# A minibinder against Grpb/dephospho-CoA kinase

The target is Grpb/dephospho-CoA kinase from Dikarya.

Target sequence: MSRIPSAELIKHYEYDPSTVERIAHRRIPMGEITISEYDPEWPARFEEHKTLIVNAVSDRIISIAHTGSTSIPGCPAKPIIDIDLVVKDIHDESSYIPQLEKAGYRFLLREPRWMEHRYLVHDVETMFPCQIHVFPDNVAEPERHRIFREWLKSHPEDLERYANVKRQSAEEANAHGEDQMGYNQRKEYIIREILDRAFKSLGHT

Starting binder sequence: MPDWEVEAIIRLLIERGFQFLMDYAFPDDFFSRGPLVVRIADGRIYLRDADGRFREVTVEELLERIRR

This is the structural model for those sequences.
């Protein structure tokens, strides 16, 4: 991975819908959406997807990492595997998108003006649900994900704060049948607070 | 609904000024215009009014609510 300047690393981005180029819609093979307690089998579900991805695009990969809440022991999460996939040539989509699609992933959207992000999912019942975030080697987001994950693994107080926000938001949504958007906004604030502590601790701020 | 119909509805929402709300934490697609939020999941359509609740709606109901 290329080194990321601290100024780029610490920047929090606001969602901008104009960055999104939609390709396809989601299919939802799962029923009720709930926050599950940490499942020690989640790392094995990641390894299954990693094997499939590596077999599909191996010579295009710079790095592949289990990320998101399912990558953090003890973290409650929706049971969906998040993967950061860093590729050699993000702009040469023909070198990785068709291969991932043949392996069973569906290309849902790209965001060229936000981290050169591409987003695919595995959302049929033949494997555990998975989201792939594809990035080039020179953008901040994969390192931000790694910092967040590693910080929570080593800071149980922040893990508990994050877990409580997730559980409370899920309870509120279920109780009112509403406002998963509010859940996302509450989660964003806690993620930024945690990241800011991690950045300060690491000397980026 | 079949995939082609879901895509047609999404295209119409975008044409009518709805913005796609990206949320990687949820497996649903959300679209908003003013107080209206449309959630599309598993080939079904849900509409949130200003009262903040999602309820499943038919295509006909959606079209009536977004007809401007």
């Amino acid at each position: 991975m290329s080194r990321i300047p601290s100024a780029e690393l610490i920047k929090h981005y606001e969602y901008d819908p104009s960055t999104v180029e939609r390709i396809a819609h989601r299919r939802i093979p799962m029923g009720e959406i709930t926050i599950s307690e940490y499942d020690p089998e989640w790392p094995a579900r990641f390894e299954e997807h990693k094997t499939l991805i590596v077999n599909a695009v191996s010579d295009r990969i710079i790095s592949i990492a289990h990320t998101g809440s399912t990558s953090i022991p003890g973290c409650p999460a929706k049971p969906i595997i998040d993967i950061d996939l860093v590729v050699k040539d993000i702009h040469d989509e023909s070198s990785y998108i068709p291969q991932l699609e043949k392996a069973g992933y569906r290309f849902l959207l790209r965001e060229p003006r936000w981290m050169e992000h591409r987003y695919l999912v595995h959302d049929v019942e033949t494997m555990f649900p998975c989201q792939i975030h594809v990035f080039p080697d020179n953008v901040a987001e994969p390192e931000r994900h790694r910092i967040f994950r590693e910080w929570l693994k080593s800071h149980p107080e922040d893990l508990e704060r994050y877990a409580n926000v997730k559980r409370q938001s899920a309870e509120e949504a279920n109780a009112h049948g509403e406002d998963q958007m509010g859940y996302n906004q509450r989660k964003e604030y806690i993620i930024r607070e945690i990241l800011d502590r991690a950045f300060k601790s690491l000397g980026h701020t | 609904m079949p995939d082609w119909e879901v895509e047609a509805i999404i295209r119409l929402l975008i044409e009518r000024g709805f913005q796609f709300l990206m949320d990687y934490a949820f497996p649903d697609d959300f679209f908003s215009r003013g107080p209206l939020v449309v959630r599309i999941a598993d080939g079904r359509i849900y509409l949130r009014d200003a009262d903040g609740r999602f309820r499943e709606v038919t295509v006909e109901e959606l079209l009536e609510r977004i007809r401007r």

None of these binders has been made or assayed; all structures and binding effects are predictions.

## The first strand and the turn into the second

The first mutant, L21→Q, replaces a binder leucine that rests against target M181. Predicted affinity falls relative to the starting design, which is kept. No reliable placement emerges for the mutant; a polar amide is probably a poor substitute for leucine beside methionine.

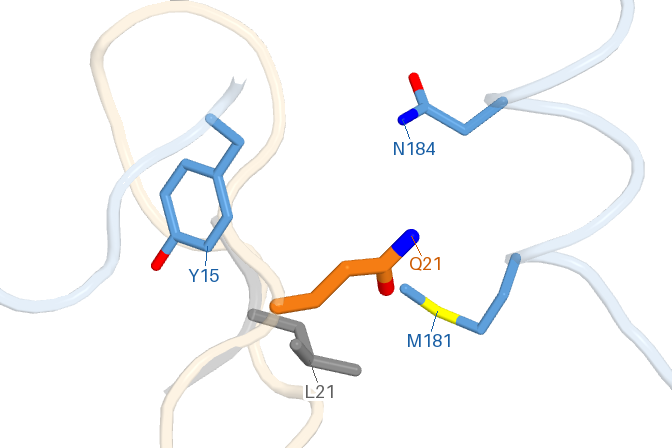
L21→Q overlaid on the earlier pose near target Y15, M181 and N184, with the old side chain gray, the new one orange and target residues blue. Each close-up shows one of several predicted models, with close polar atoms joined by dashes; some don't hold up in repeat predictions, and the text doesn't count them.

In A25→Q + D29→W, the loop alanine has a backbone hydrogen bond to target K78, while the aspartate lies against target R26 and bonds to its backbone. The pair is a predicted step back from the starting design, and its pose is uncertain. Added bulk or the loss of an acid beside arginine could be responsible.

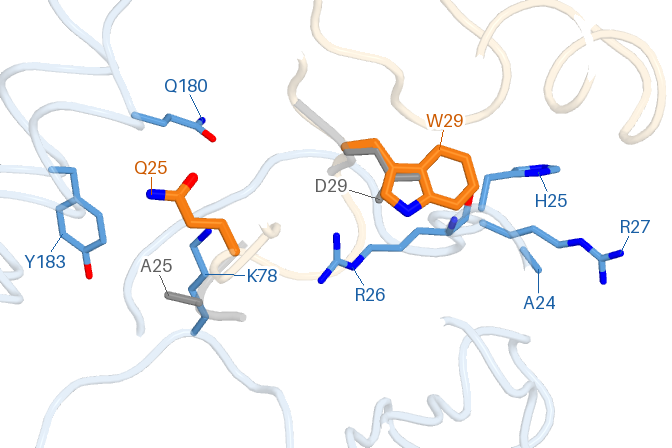
A25→Q + D29→W overlaid on the earlier pose, with target H25, R26, K78 and Q180.

M22→Y + P27→M changes a methionine that touches target Y15 and L109, with a backbone hydrogen bond to Y15, and a proline that meets target I28. This mutant is a stronger predicted binder and becomes the best design so far.

Binder Y22 lies against target L109 and Y119, while binder L21 picks up target Y15. Binder M27 reaches target I80, V121 and Q131 and bonds through its backbone to target R26, as binder D29 loses its own bond there. Methionine offers a flexible nonpolar chain and the backbone NH that proline lacks, which may help, though either mutation could account for the gain.

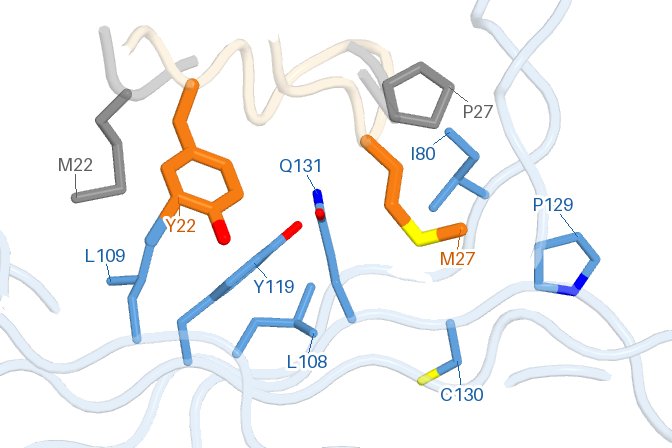
M22→Y + P27→M among target I80, L108, L109, Y119 and Q131.

## The aromatic loop and its surroundings

F26→Y + G43→Y alters a loop phenylalanine that contacts target I33, I35 and K78, with a backbone bond to K78, and a glycine with no lasting target contact. Predicted affinity drops sharply from the best design so far, and the pose is unresolved. A hydroxyl may be costly beside the isoleucines, or the other loop may need glycine's flexibility.

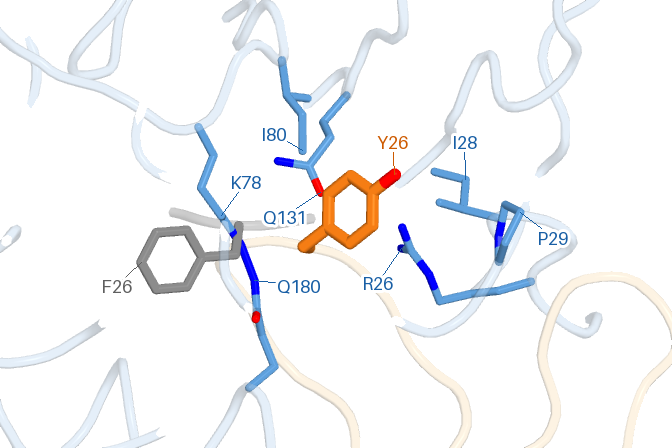
F26→Y with target I28, K78, I80 and Q180.

Y24→H replaces a tyrosine that nestles against target H117, Y119 and H133, hydrogen bonds to E111, and bonds through its backbone to Q131. The computed result is a large regression, with no dependable pose. Histidine is shorter and probably cannot both fill this aromatic site and reach the glutamate.

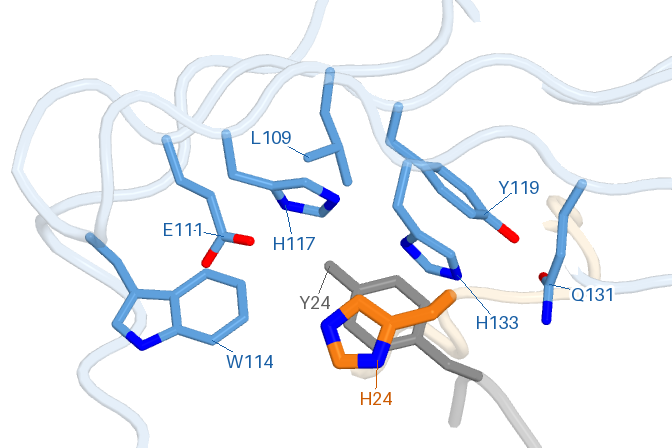
Y24→H overlaid on the earlier pose, with target E111, H117, Y119, Q131 and H133.

L21→Q + G43→Y changes the leucine, now touching target Y15 and M181, and the loop glycine that has no regular partner. Set against the best design so far, this is a much weaker predicted binder and cannot be placed reliably. Losing nonpolar contact fits the first mutant's result, but the glycine mutation may also contribute.

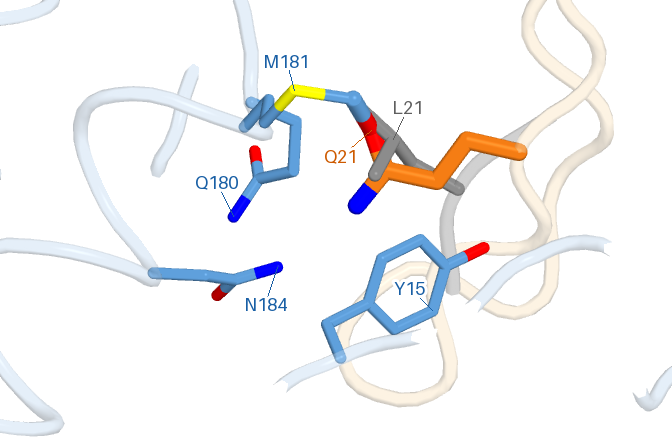
L21→Q beside target Y15, Q180, M181 and N184.

## The third strand and the adjoining sheet

R39→I replaces an arginine that only grazes target M30. Modelled affinity falls steeply, and no trustworthy pose remains. So faint a contact does not explain the loss; the arginine may matter to the binder's own fold or charge.

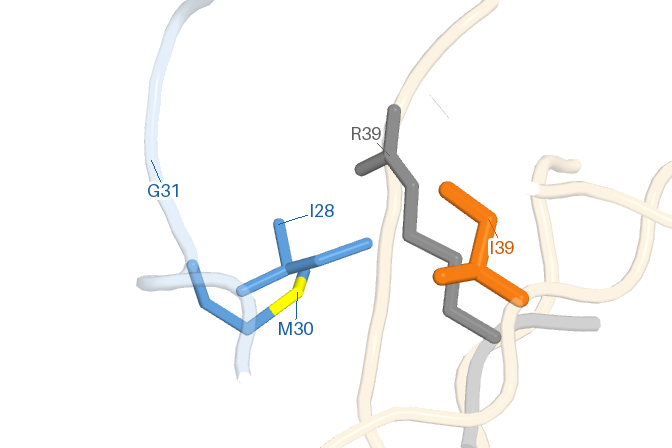
R39→I near target I28, M30 and G31.

Y22→P + A41→K exchanges the tyrosine on target L109 and Y119 and an alanine on target I28 and P29. The prediction is essentially no change from the best design so far, and neither mutation is adopted. Binder P22 meets target V20 and L109, and binder K41 meets target M30. Binder Y24 and M27 also gain target L109 and I28, respectively, so new contacts may offset those given up.

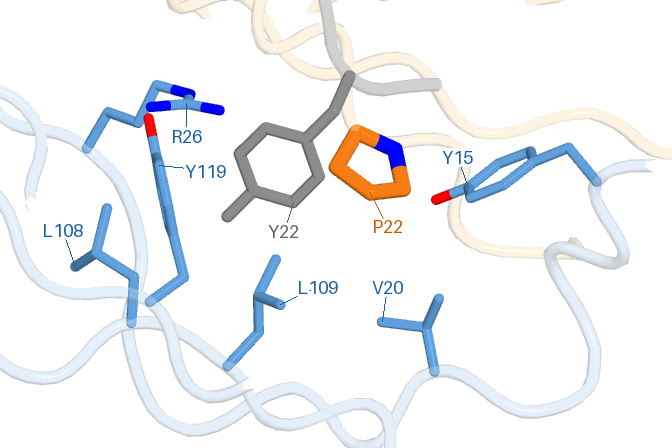
Y22→P with target V20, L108, L109 and Y119.

A41→W + D51→Q changes the same alanine, on target I28 and P29, and a loop aspartate without a consistent contact. The mutant is a weaker predicted binder than the best design so far. The tryptophan retains only target P29, and the glutamine brushes target H176. Binder Y22 and Y24 gain leucine contacts and D28 forms a salt bridge to target R26, but binder F20 loses its backbone bond to target Y15, and binder D29 no longer rests on target R26. The large indole may nudge the sheet out of position.

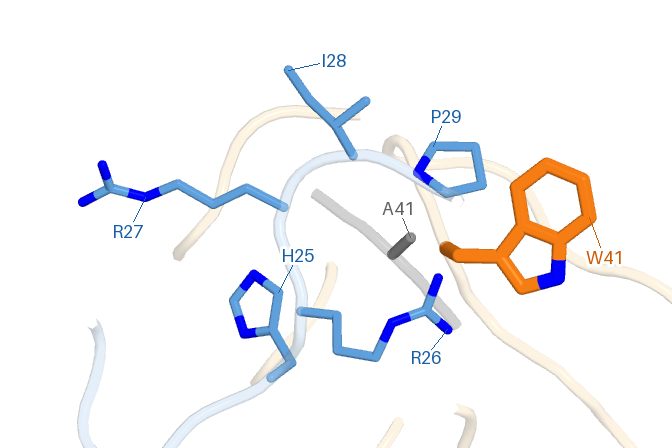
A41→W beside target R26, I28 and P29.

L21→R + F31→Y replaces the leucine on target Y15 and M181 and a phenylalanine at the fringe of target R22. Expected affinity falls far below that of the best design so far, with no settled pose. As with glutamine, a polar side chain seems ill suited to binder position 21, although the tyrosine's share is unknown.

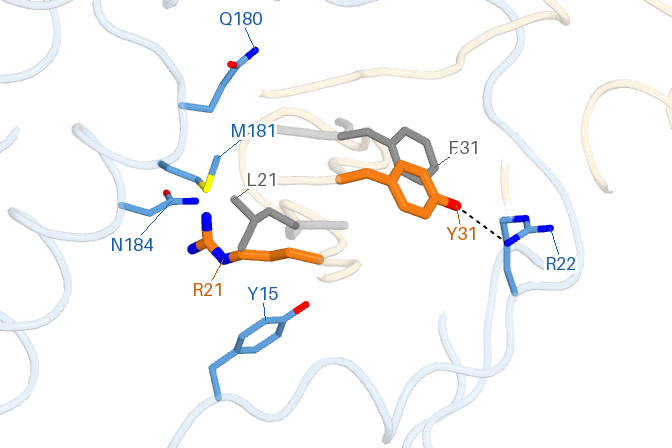
L21→R + F31→Y with target Y15, R22 and M181.

I40→Y changes a third-strand isoleucine that scarcely reaches target R26. It is a major predicted setback and leaves the pose in doubt. Interface contacts offer little explanation; the larger ring may disturb the binder's own packing.

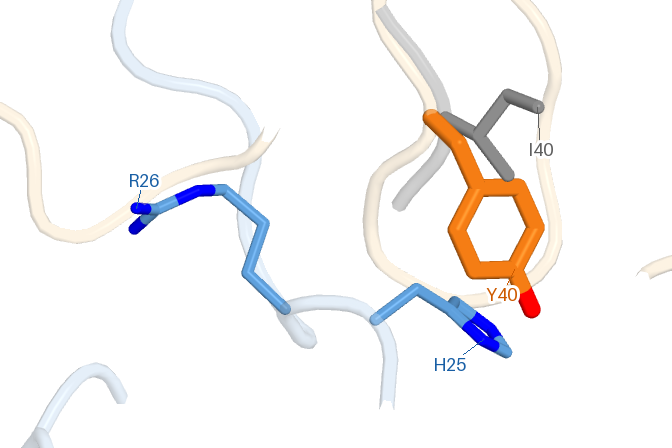
I40→Y overlaid on the earlier pose near target H25 and R26.

## The fifth strand and the loop beside target K78

F54→Y adds a hydroxyl to a phenylalanine with no persistent target contact. The mutant is a much stronger predicted binder and becomes the best design so far.

Binder Y54 only skims target G177. Elsewhere, binder D3, Y22 and Y24 gain contacts with target R27, L108 and L109, respectively, while binder F20 loses its backbone bond to target Y15 and binder D29 loses its packing and salt bridge with target R26. A subtle resettling is plausible, but the contacts do not clearly explain so large a gain.

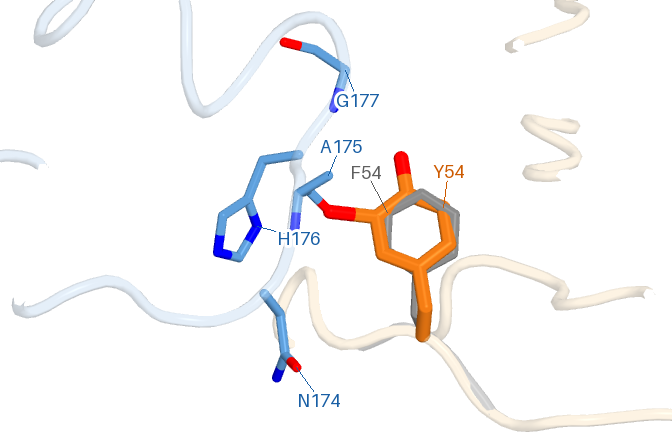
F54→Y near target H176 and G177, with the old binder overlaid on the new pose.

F26→Y + R53→Y alters the loop phenylalanine, now resting on target K78, and an arginine in marginal contact with target H176. Predicted affinity drops greatly relative to the best design so far, and the mutant has no reliable pose. The hydroxyl at binder position 26 is again a suspect, as is the lost charge.

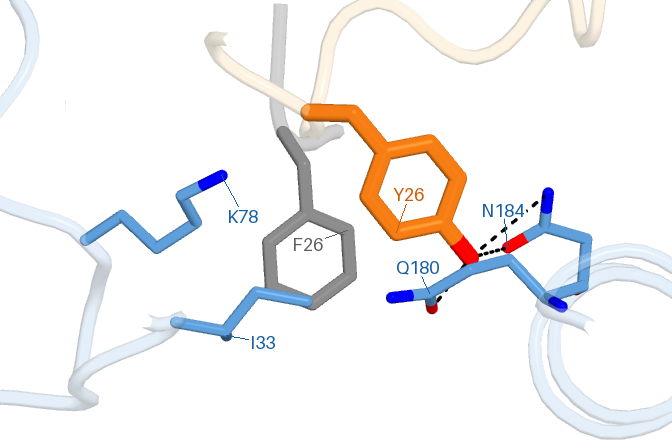
F26→Y among target I33, K78, Q180 and N184.

F26→Y + D29→E changes that phenylalanine on target K78 and lengthens an aspartate that just reaches target H25. The modelled outcome is a large regression. The tyrosine merely grazes target R26, and the glutamate finds no stable partner. Binder D3 and M27 lose packing against target R27 and R26, respectively, and binder D42 loses its bond to the backbone of target M30, suggesting that this whole edge loosens.

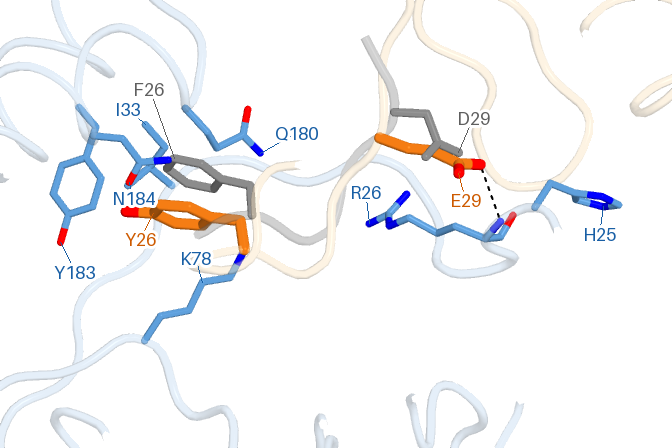
F26→Y + D29→E with target H25, R26, I33 and K78.

A25→D + F26→Y replaces an alanine lightly touching target K78 and I80, along with the phenylalanine on K78. Against the best design so far, this is a far weaker predicted binder. The aspartate forms a salt bridge with target K187 and the tyrosine stays on K78, but the binder shifts. Binder F20, L21 and D29 gain contacts with target Y15, Q180 and H25, respectively, while binder D3 lets go of target H25 and R27. The new interactions apparently do not repay the cost of that shift.

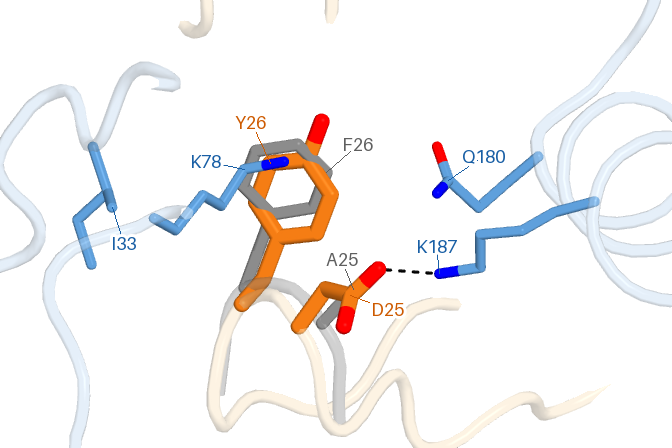
A25→D + F26→Y beside target I33, K78, Q180 and K187.

## The interface as a whole

The best design overall carries M22→Y + P27→M + F54→Y and is predicted to bind far better than the start.

Final binder sequence: MPDWEVEAIIRLLIERGFQFLYDYAFMDDFFSRGPLVVRIADGRIYLRDADGRYREVTVEELLERIRR

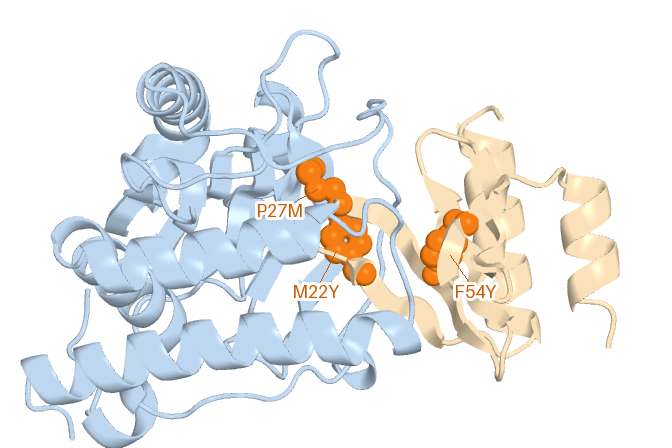
The final complex, with the target pale blue, the binder pale orange and side chains that differ from the start as orange spheres.

The predictions favor tyrosine at binder position 24, where it spans target H117, Y119 and H133 and bonds to E111. They also favor Y22 on target L108, L109 and Y119 together with M27 on target I80 and V121, although proline at binder position 22 is tolerated alongside K41. Tyrosine at binder position 54 gives the only gain traceable to a single mutation, despite little direct contact.

Binder position 21, which ends up against target P17, appears to prefer a nonpolar side chain. Position 26 is best left as phenylalanine: every mutant with tyrosine there fares far worse, though none isolates it. The target's R22 to R27 loop is met by the binder's acidic D3, E7, D28 and D42 and nonpolar V6, I10 and F20, whose roles rest on modelled contacts alone.

The predictions argue against histidine at binder position 24, isoleucine at 39 and tyrosine at 40 and, less conclusively, against bulky aromatics at 29, 41 and 43 or larger polar residues at 25. Even positions that hardly meet this target can strongly affect predicted binding.